# Minibinder variants against RuvA

The target was the Holliday junction branch migration complex subunit RuvA from Peptoclostridium.

Target sequence: MYNYIKGRVEDISEGFVVLESSGIGYNINATFGTISRLSLGEEIKLHVKLIVREDEMSIYGFGTRDEKEMFELLIGVSSIGPRSAINILSFPESGSIAGYIMNADIRSLSKFPGVGKKTAERIVLELRDKLSKRGWTEQECALSEIPEHSELDEAVQALAALGYSESEARAAAAKAAETAQGTQELIKLSFKYLAR

Starting binder: SKEELYEKQREVLRERMQKNPYYKKYAFSDEQIEEVIELIREYGFSEELKERARKFIEKHLKKNDPYAAFYKREFKRALRILEFMFIASKYQ

This is the structural model for those sequences.
């Protein structure tokens, strides 16, 4: 039905965001990771999935196509509904979920909210081949563990908190990151590249 | 000054751990923010701070909440930002 919704962020609440588009405020269920990156008044585009059941009409929204694809795969597992899939994708280690599935790592999968041993086994059984066919690999799965927030972004946020403009801080930290080895050198070189 | 740095660090904690609209359940009180600042004042950004901060956040979180691990991750990120601010202050 709907592929994406582009609109202005009018409200941010636990578990959902309101996007206003053409005079309509859409309640969109989203992951914590997606919601935590939004600001009120911001114009954004969310990839969405409309879920219609006898007792539900809900919109689920995602910041990336990969996140939406994983949601669609998860809800295809017979014991996982849309709410459970959002909870799973909101878990801090959700970036590693494809790797856990590809490696049949039942123990790690069982740590996700609402995922017990039986559900974890079903996830592996039903999704491992689908992930392979969609081009997911163990190498990509390992790379999916890369945190949303990098050391670079944390350095930028620190410099901004100290009063530097975010654009200047980001440019300086990005340049420093080309050669810096470790946290202290990253910050030190960032100051060298700032105008002072 | 050191006190100006601590005040900016308090503001980071307010924004990330107190005013976070997604998980109001775990929002820090003003007293909890000061407790974190006092740990930083006493231990600096040492290994002892890391251990004490870990114990602090684990007491704050409930065992059976599926999202507690996410809030713990956000606290660790906030602490890294505070550490970077401390490092940066030495090069100003």
């Amino acid at each position: 039905m709907y592929n994406y919704i582009k609109g202005r962020v009018e409200d941010i609440s636990e578990g959902f965001v309101v996007l206003e588009s053409s005079g309509i405020g859409y309640n969109i269920n989203a992951t914590f990771g997606t919601i935590s990156r939004l600001s009120l008044g911001e114009e954004i585009k969310l990839h969405v999935k409309l879920i219609v059941r006898e007792d539900e009409m809900s919109i689920y929204g995602f910041g990336t196509r990969d996140e939406k694809e994983m949601f669609e795969l998860l809800i295809g597992v017979s014991s996982i509904g849309p709410r459970s899939a959002i909870n799973i994708l909101s878990f801090p280690e959700s970036g590693s979920i494809a790797g856990y599935i590809m490696n049949a790592d039942i123990r790690s999968l069982s740590k996700f909210p609402g995922v017990g041993k039986k559900t974890a086994e079903r996830i592996v059984l039903e999704l491992r081949d689908k992930l392979s066919k969609r081009g997911w690999t163990e190498q990509e799965c390992a790379l999916s563990e890369i945190p949303e927030h990098s050391e670079l972004d944390e350095a930028v946020q620190a410099l901004a908190a100290l009063g530097y403009s975010e654009s200047e801080a980001r440019a300086a930290a990005a340049k420093a990151a080309e050669t810096a080895q470790g946290t202290q050198e990253l910050i030190k070189l960032s100051f060298k590249y700032l105008a002072r | 000054s050191k006190e100006e740095l601590y005040e900016k660090q308090r503001e980071v904690l307010r924004e990330r751990m107190q005013k976070n609209p997604y998980y109001k359940k775990y929002a820090f009180s003003d007293e909890q923010i000061e407790e974190v600042i006092e740990l930083i004042r006493e231990y600096g950004f040492s290994e002892e701070l890391k251990e004490r901060a870990r114990k602090f956040i684990e007491k704050h979180l409930k065992k059976n909440d599926p999202y507690a691990a996410f809030y713990k991750r956000e606290f660790k990120r906030a602490l890294r930002i505070l550490e970077f601010m401390f490092i940066a202050s030495k090069y100003q």

All structures and binding outcomes here were predicted from models of the interface, not measured.

## 1. A69M and F84K

The A69M/F84K variant was predicted to bind more tightly than the starting binder, the first reference. Both positions lay in the binder's fourth helix. A69 had only grazed target F91 and P92, whereas the longer methionine packed against them. K84 kept phenylalanine's packing on target A155, T183 and I187 and formed salt bridges with target E151 and E154. Lysine's hydrocarbon stem and charged tip plausibly suited this partly acidic site. Binder Y91 also gained a hydrogen bond to target Q184. Both substitutions were carried forward, their separate effects unknown.

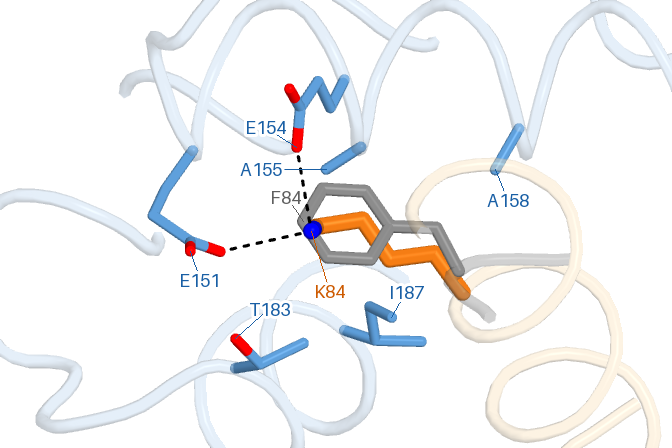
F84K near target E151, E154, T183 and I187, with the old side chain gray, the new one orange and target residues blue. In every panel, a dashed line is a polar contact in that particular model; a bond that most other predictions lack is treated as absent in the text.

## 2. K8V and R73K

K8V with R73K was flagged for a predicted loss of affinity against the reference. In the binder's first helix, K8 had packed on target L162 and hydrogen-bonded to its backbone. Valine, short and nonpolar, only packed on target A161. In helix 4, R73 had packed on target P92 and bonded to its backbone, while lysine found no lasting contact. Binder Y91 also lost its bond to target Q184. Either substitution could have been responsible, and neither was kept.

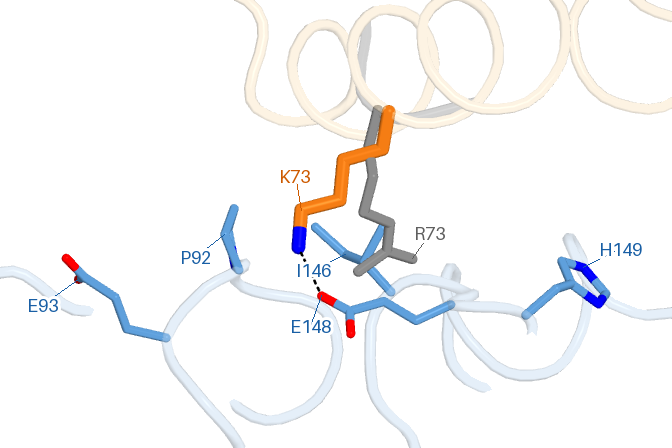
R73K near target P92, E93 and H149.

## 3. Y67L

Against the target, the Y67L form was predicted to perform worse than the reference. Y67, in helix 4, had packed on target F32. Leucine hardly reached that ring, and the binder shifted on the target. The larger aromatic side chain probably helped seat the binder, and it was retained.

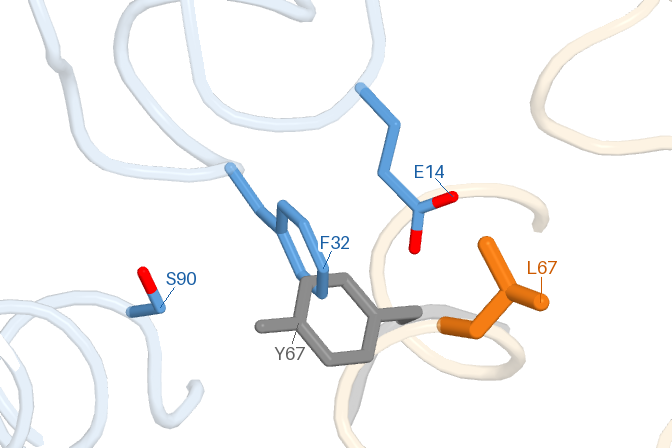
Y67L near target E14, F32 and S90.

## 4. I87L

I87L made for a worse binder than the reference in the prediction. Both isomers packed on target Q184 and I187 from the far end of helix 4. Binder Y22, Y23 and P66 picked up packing elsewhere, but binder Y91 lost its hydrogen bond to target Q184. The different branching may have disturbed that neighbouring bond. Isoleucine stayed.

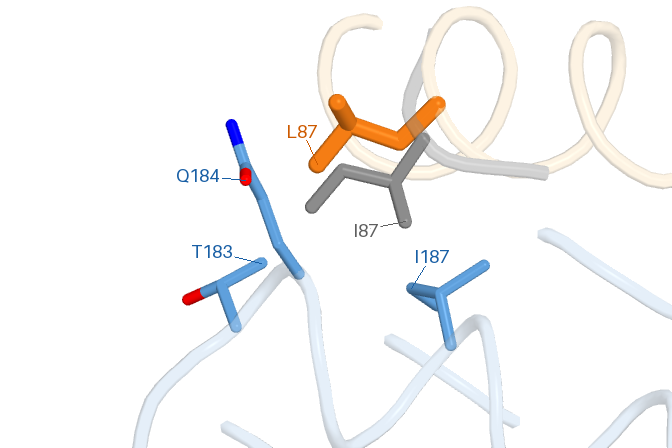
I87L near target T183, Q184 and I187.

## 5. R80K

Within the binder, R80K sharply decreased predicted affinity relative to the reference. R80, in helix 4, had packed on target E154 and formed a salt bridge with it. The lysine variant could not be placed reliably on the target, so its contacts were unknown. Positive charge alone was apparently insufficient, and arginine's reach or broader hydrogen-bonding group may have mattered. R80 was retained.

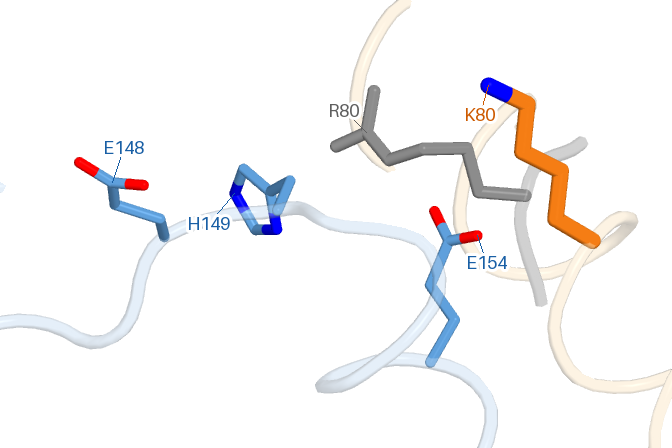
R80K near target E148, H149 and E154.

## 6. N20H

Variant N20H, modelled against the target, showed essentially no change in affinity from the reference. N20, in a binder loop, had made no consistent contact, and histidine only brushed target I12. Binder F70 gained packing on target G33 and S36 without evident benefit. Position 20 seemed peripheral, and the substitution was not kept.

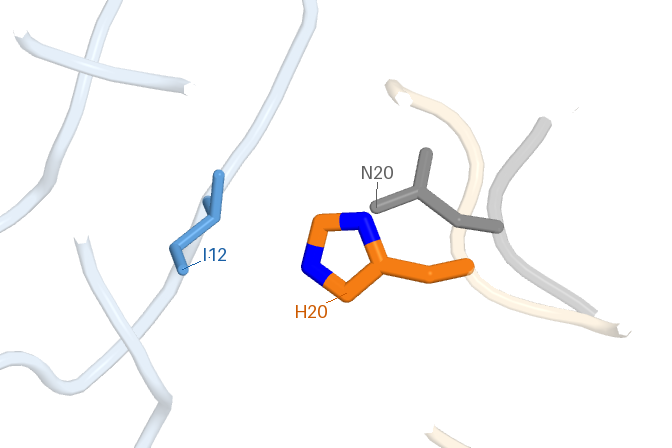
N20H near target I12, with the old binder laid onto the new pose.

## 7. M69F, Y71H and M85R

The M69F/Y71H/M85R variant was predicted to bind far less tightly than the reference, and no dependable complex emerged. All three sites were in helix 4. M69 had packed on target F91 and P92, Y71 had made no regular contact, and M85 had lain on target A158, A161 and L162. A charged arginine on that nonpolar patch was a plausible cause, though the rigid ring at 69 or the change at 71 could have contributed. None was kept.

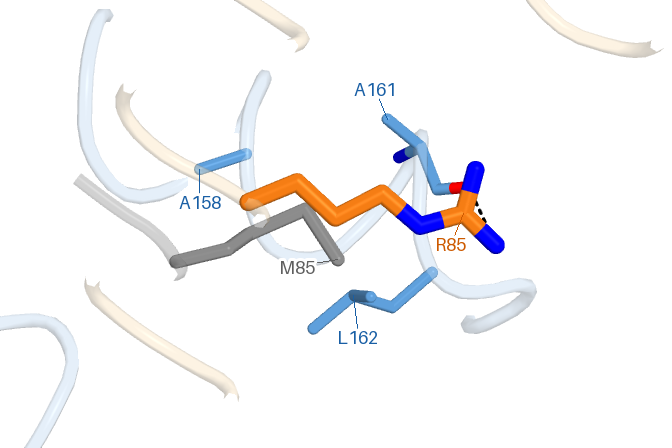
M85R near target A158, A161 and L162.

## 8. Y91V

Y91V was flagged for a predicted drop in affinity from the reference. Near the end of helix 4, binder Y91 had packed on target Q184, K188 and F191 and hydrogen-bonded to Q184. Valine kept the packing on target K188 and F191 but lost Q184 altogether, probably because it was shorter and had no polar group. Tyrosine stayed.

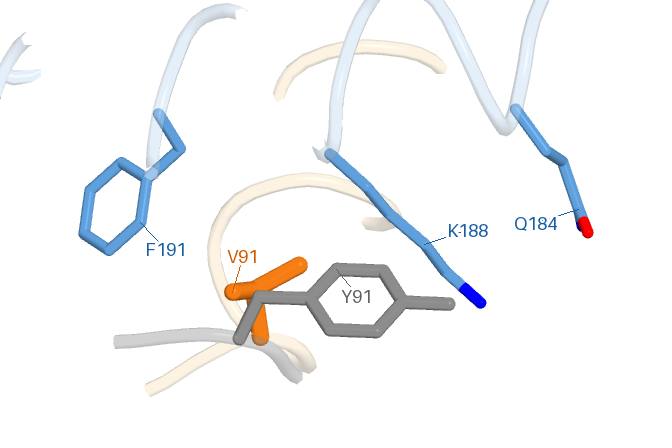
Y91V near target Q184, K188 and F191.

## 9. F70Y and I87D

The F70Y/I87D form was predicted to perform much worse than the reference, and its position on the target was uncertain. In helix 4, F70 had packed on target F32, and I87 on target Q184 and I187. Aspartate would have put a charge against the hydrophobic target I187, which seemed the likelier problem, but the added hydroxyl at 70 was not tested alone. Both substitutions were dropped.

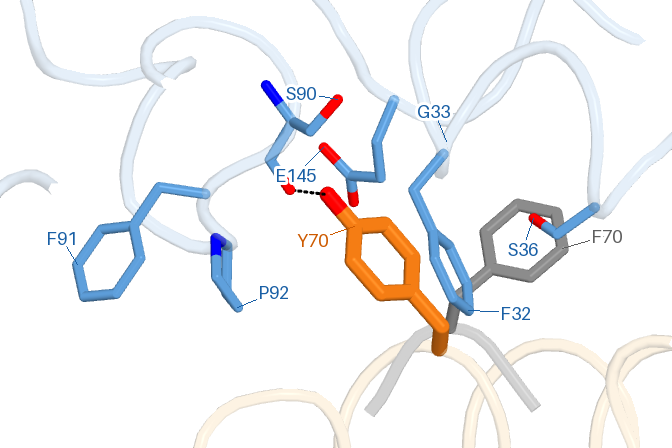
F70Y near target F32, G33, S90 and P92.

## 10. Y91M

Y91M made for a weaker predicted binder than the reference. Methionine covered the same target residues as tyrosine, Q184, K188 and F191, and added I187, but made no hydrogen bond to Q184. Taken with Y91V, this suggested that nonpolar packing could not replace tyrosine's hydroxyl, its ring or both. Y91 was retained.

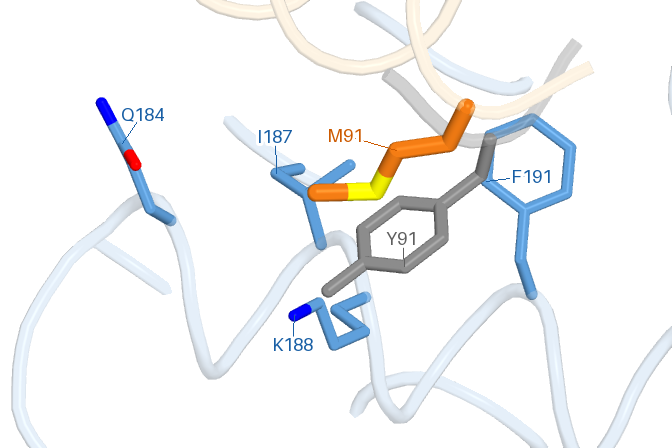
Y91M near target Q184, I187, K188 and F191.

## 11. Y22V

The Y22V change increased the binder's predicted affinity over the reference. From its loop, Y22 had packed on target S13, E14, F32 and I35. Valine kept only the hydrophobic partners, F32 and I35. Meanwhile binder F70 gained packing on target G33, and binder R80 on target H149. The smaller side chain may have let the binder settle better, although the contacts did not establish this. Y22V joined the reference.

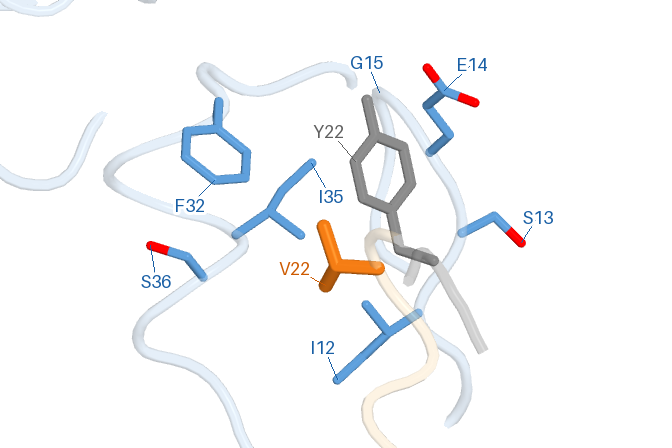
Y22V near target S13, E14, F32 and I35.

## 12. P66F, R80N and K84R

Variant P66F/R80N/K84R showed a loss in modelled affinity against the reference. At the start of helix 4, phenylalanine packed on target N87 and S90, where proline had packed on target F91. N80 exchanged the salt bridge with target E154 for a hydrogen bond and lost target H149. R84 still paired with target E154 and bonded to T183, but lost E151 and A155. Binder F70 also left target G33.

Weaker charge pairing may have contributed. Still, the predicted loss was milder than with R80K, so a salt bridge from position 80 did not appear indispensable for docking. None of the three was kept.

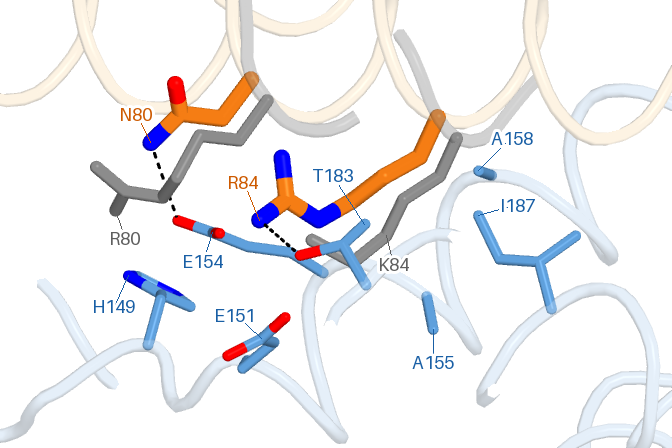
K84R and R80N near target H149, E151, E154 and T183.

## 13. K8M, Y23M and P66W

The K8M/Y23M/P66W variant was expected to bind less tightly than the reference. M8 still packed on target L162 but could not make lysine's hydrogen bond to its backbone. In the loop, M23 lost tyrosine's contact with target F32. W66 kept target F91, reached F32 and bonded to the backbone of target S90, and binder R77 gained a bond to target H149. However, binder V22 lost target F32 and I35, and binder F70 lost F32. The bulky tryptophan may have displaced them, but its effect was not isolated. The reference stood.

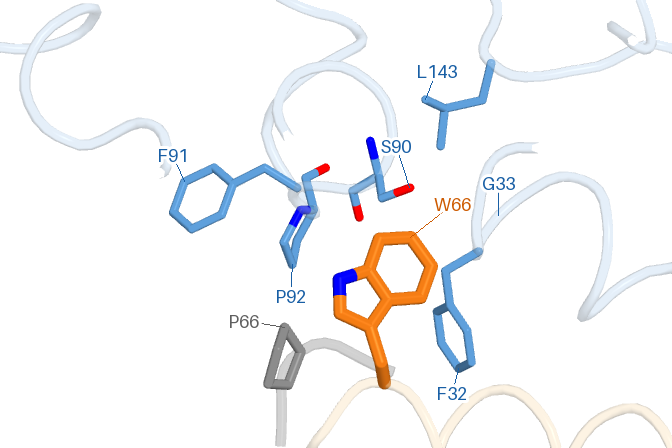
P66W near target F32, S90 and F91.

## 14. S89G

S89G was flagged for lower predicted affinity than the reference. S89, late in helix 4, had only skimmed target L162, and glycine made no persistent contact. Binder V22 gained target S36, while binder F70 lost target G33 and binder R80 lost target H149. The direct contact explained little, though glycine's flexibility may have loosened the helix. Serine stayed.

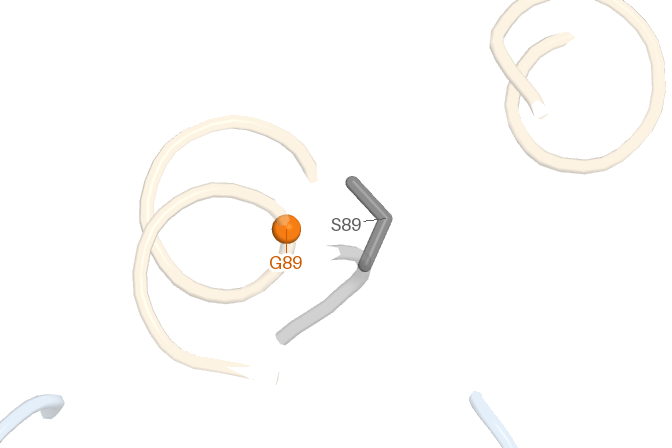
S89G, with no target residue close enough to be drawn.

## 15. Y67K and R77Q

The Y67K/R77Q form was predicted to perform far worse than the reference. Y67 had packed on target F32 and S90. Lysine kept F32, lost S90 and formed a salt bridge with target E14. Further along helix 4, Q77 packed on target E154 as arginine had, but brought no positive charge to it. The contacts did not explain so large a drop. Loss of the ring at 67, as in Y67L, or of the charge at 77 may have mattered. Neither substitution was kept.

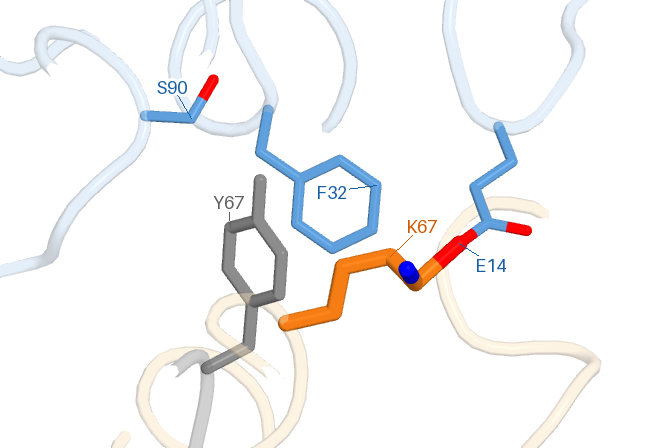
Y67K near target E14, F32 and S90.

## 16. M85A

M85A made for a much worse predicted binder than the reference, with no trustworthy binding mode. Methionine had spanned target A158, A161 and L162 from helix 4, and alanine was probably too short to cover them. Together with the variant containing M85R, this pointed to a need for a long, nonpolar side chain. M85 was retained.

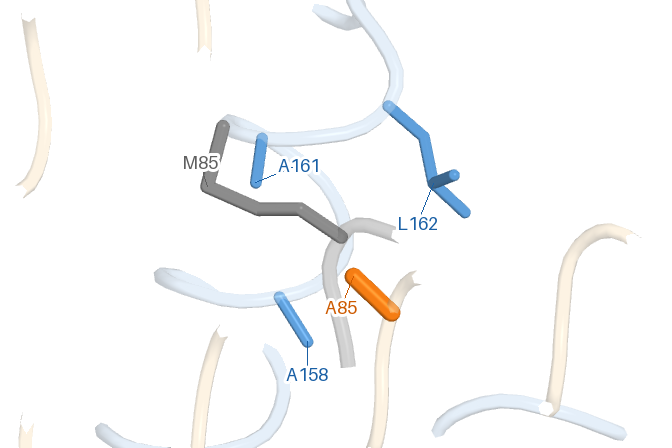
M85A near target A158, A161 and L162.

## 17. F70V, R77Y and I81V

Together, F70V, R77Y and I81V decreased predicted affinity relative to the reference. All lay in helix 4. V70 kept target F32 and reached I146 but lost G33 and P92. Y77 kept target E154, added H149 and hydrogen-bonded to D153. V81 met the same target residues as isoleucine: E154, Q157 and A158. Binder E74 and K84 gained contacts, but binder K8 lost its bond to target L162 and binder R80 lost target H149. Smaller side chains at 70 and 81, or the lost charge at 77, may have outweighed the additions. All three were dropped.

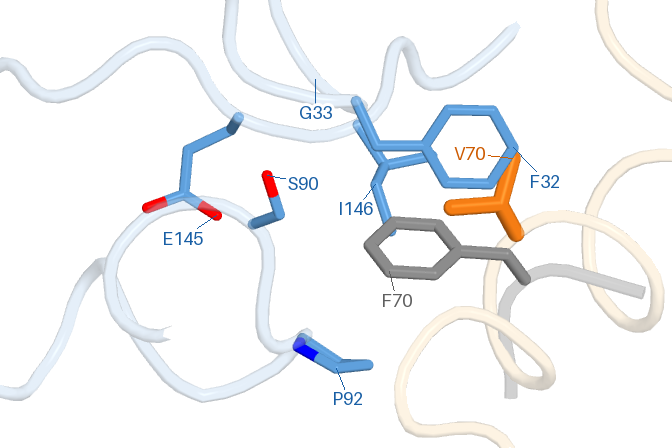
F70V near target F32, G33, P92 and I146.

## 18. F28L, P66I and F70H

Variant F28L/P66I/F70H showed a large gain in modelled affinity over the reference. Loop position 28 had no stable target contact before or after. In helix 4, I66 added target S90 to proline's packing on target F91. H70 kept target F32 and P92, traded G33 for I146 and hydrogen-bonded to the backbone of target S90, plausibly because histidine offered both a flat ring and a polar nitrogen.

In the loop, binder K24 gained a salt bridge with target D11 and hydrogen bonds involving target I12 and E14, while binder R80 lost target H149. No single substitution could be credited, and all three were carried forward.

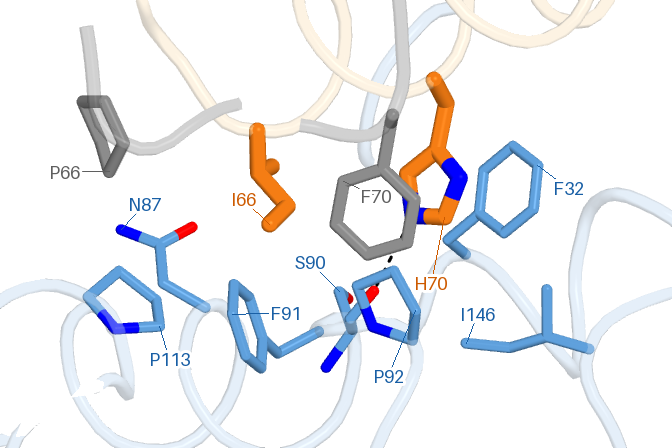
F70H and P66I near target F32, S90, F91, P92 and I146.

## Final design

The best design carried Y22V, F28L, P66I, A69M, F70H and F84K. It had a confidently modelled interface and was predicted to bind far more tightly than the starting binder.

Final binder: SKEELYEKQREVLRERMQKNPVYKKYALSDEQIEEVIELIREYGFSEELKERARKFIEKHLKKNDIYAMHYKREFKRALRILEKMFIASKYQ

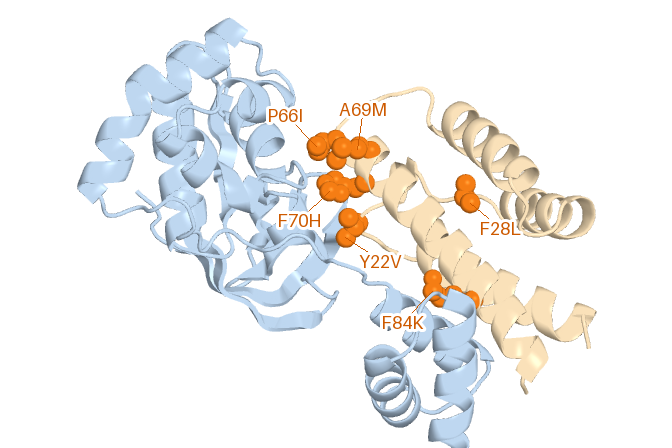
The final complex, with the target pale blue, the binder pale orange and side chains that differ from the start as orange spheres.

## What the predictions favored

Helix 4 carried most of the interface. Single substitutions gave the clearest preferences: an aromatic Y67 against target F32, arginine over lysine at 80 beside target E154, a long nonpolar M85 on target A158, A161 and L162, isoleucine over leucine at 87 on target I187, and Y91 bonding to target Q184. In the loop, a compact V22 was favored over tyrosine against target F32 and I35.

Combined substitutions gave more tentative support to I66, M69 and H70 around target S90, F91 and P92, to K84 between target E151 and E154, and to keeping binder K8, Y23, R73, R77 and I81. In the final model, binder residues 24 to 26 also engaged the target from D11 to E14.

The predictions argued against shrinking binder positions 67, 85 or 91 and against glycine at 89. With less certainty, they disfavored charges at 85 or 87 and large aromatics at 66. Even conservative swaps could lower predicted affinity, and added contacts did not reliably raise it.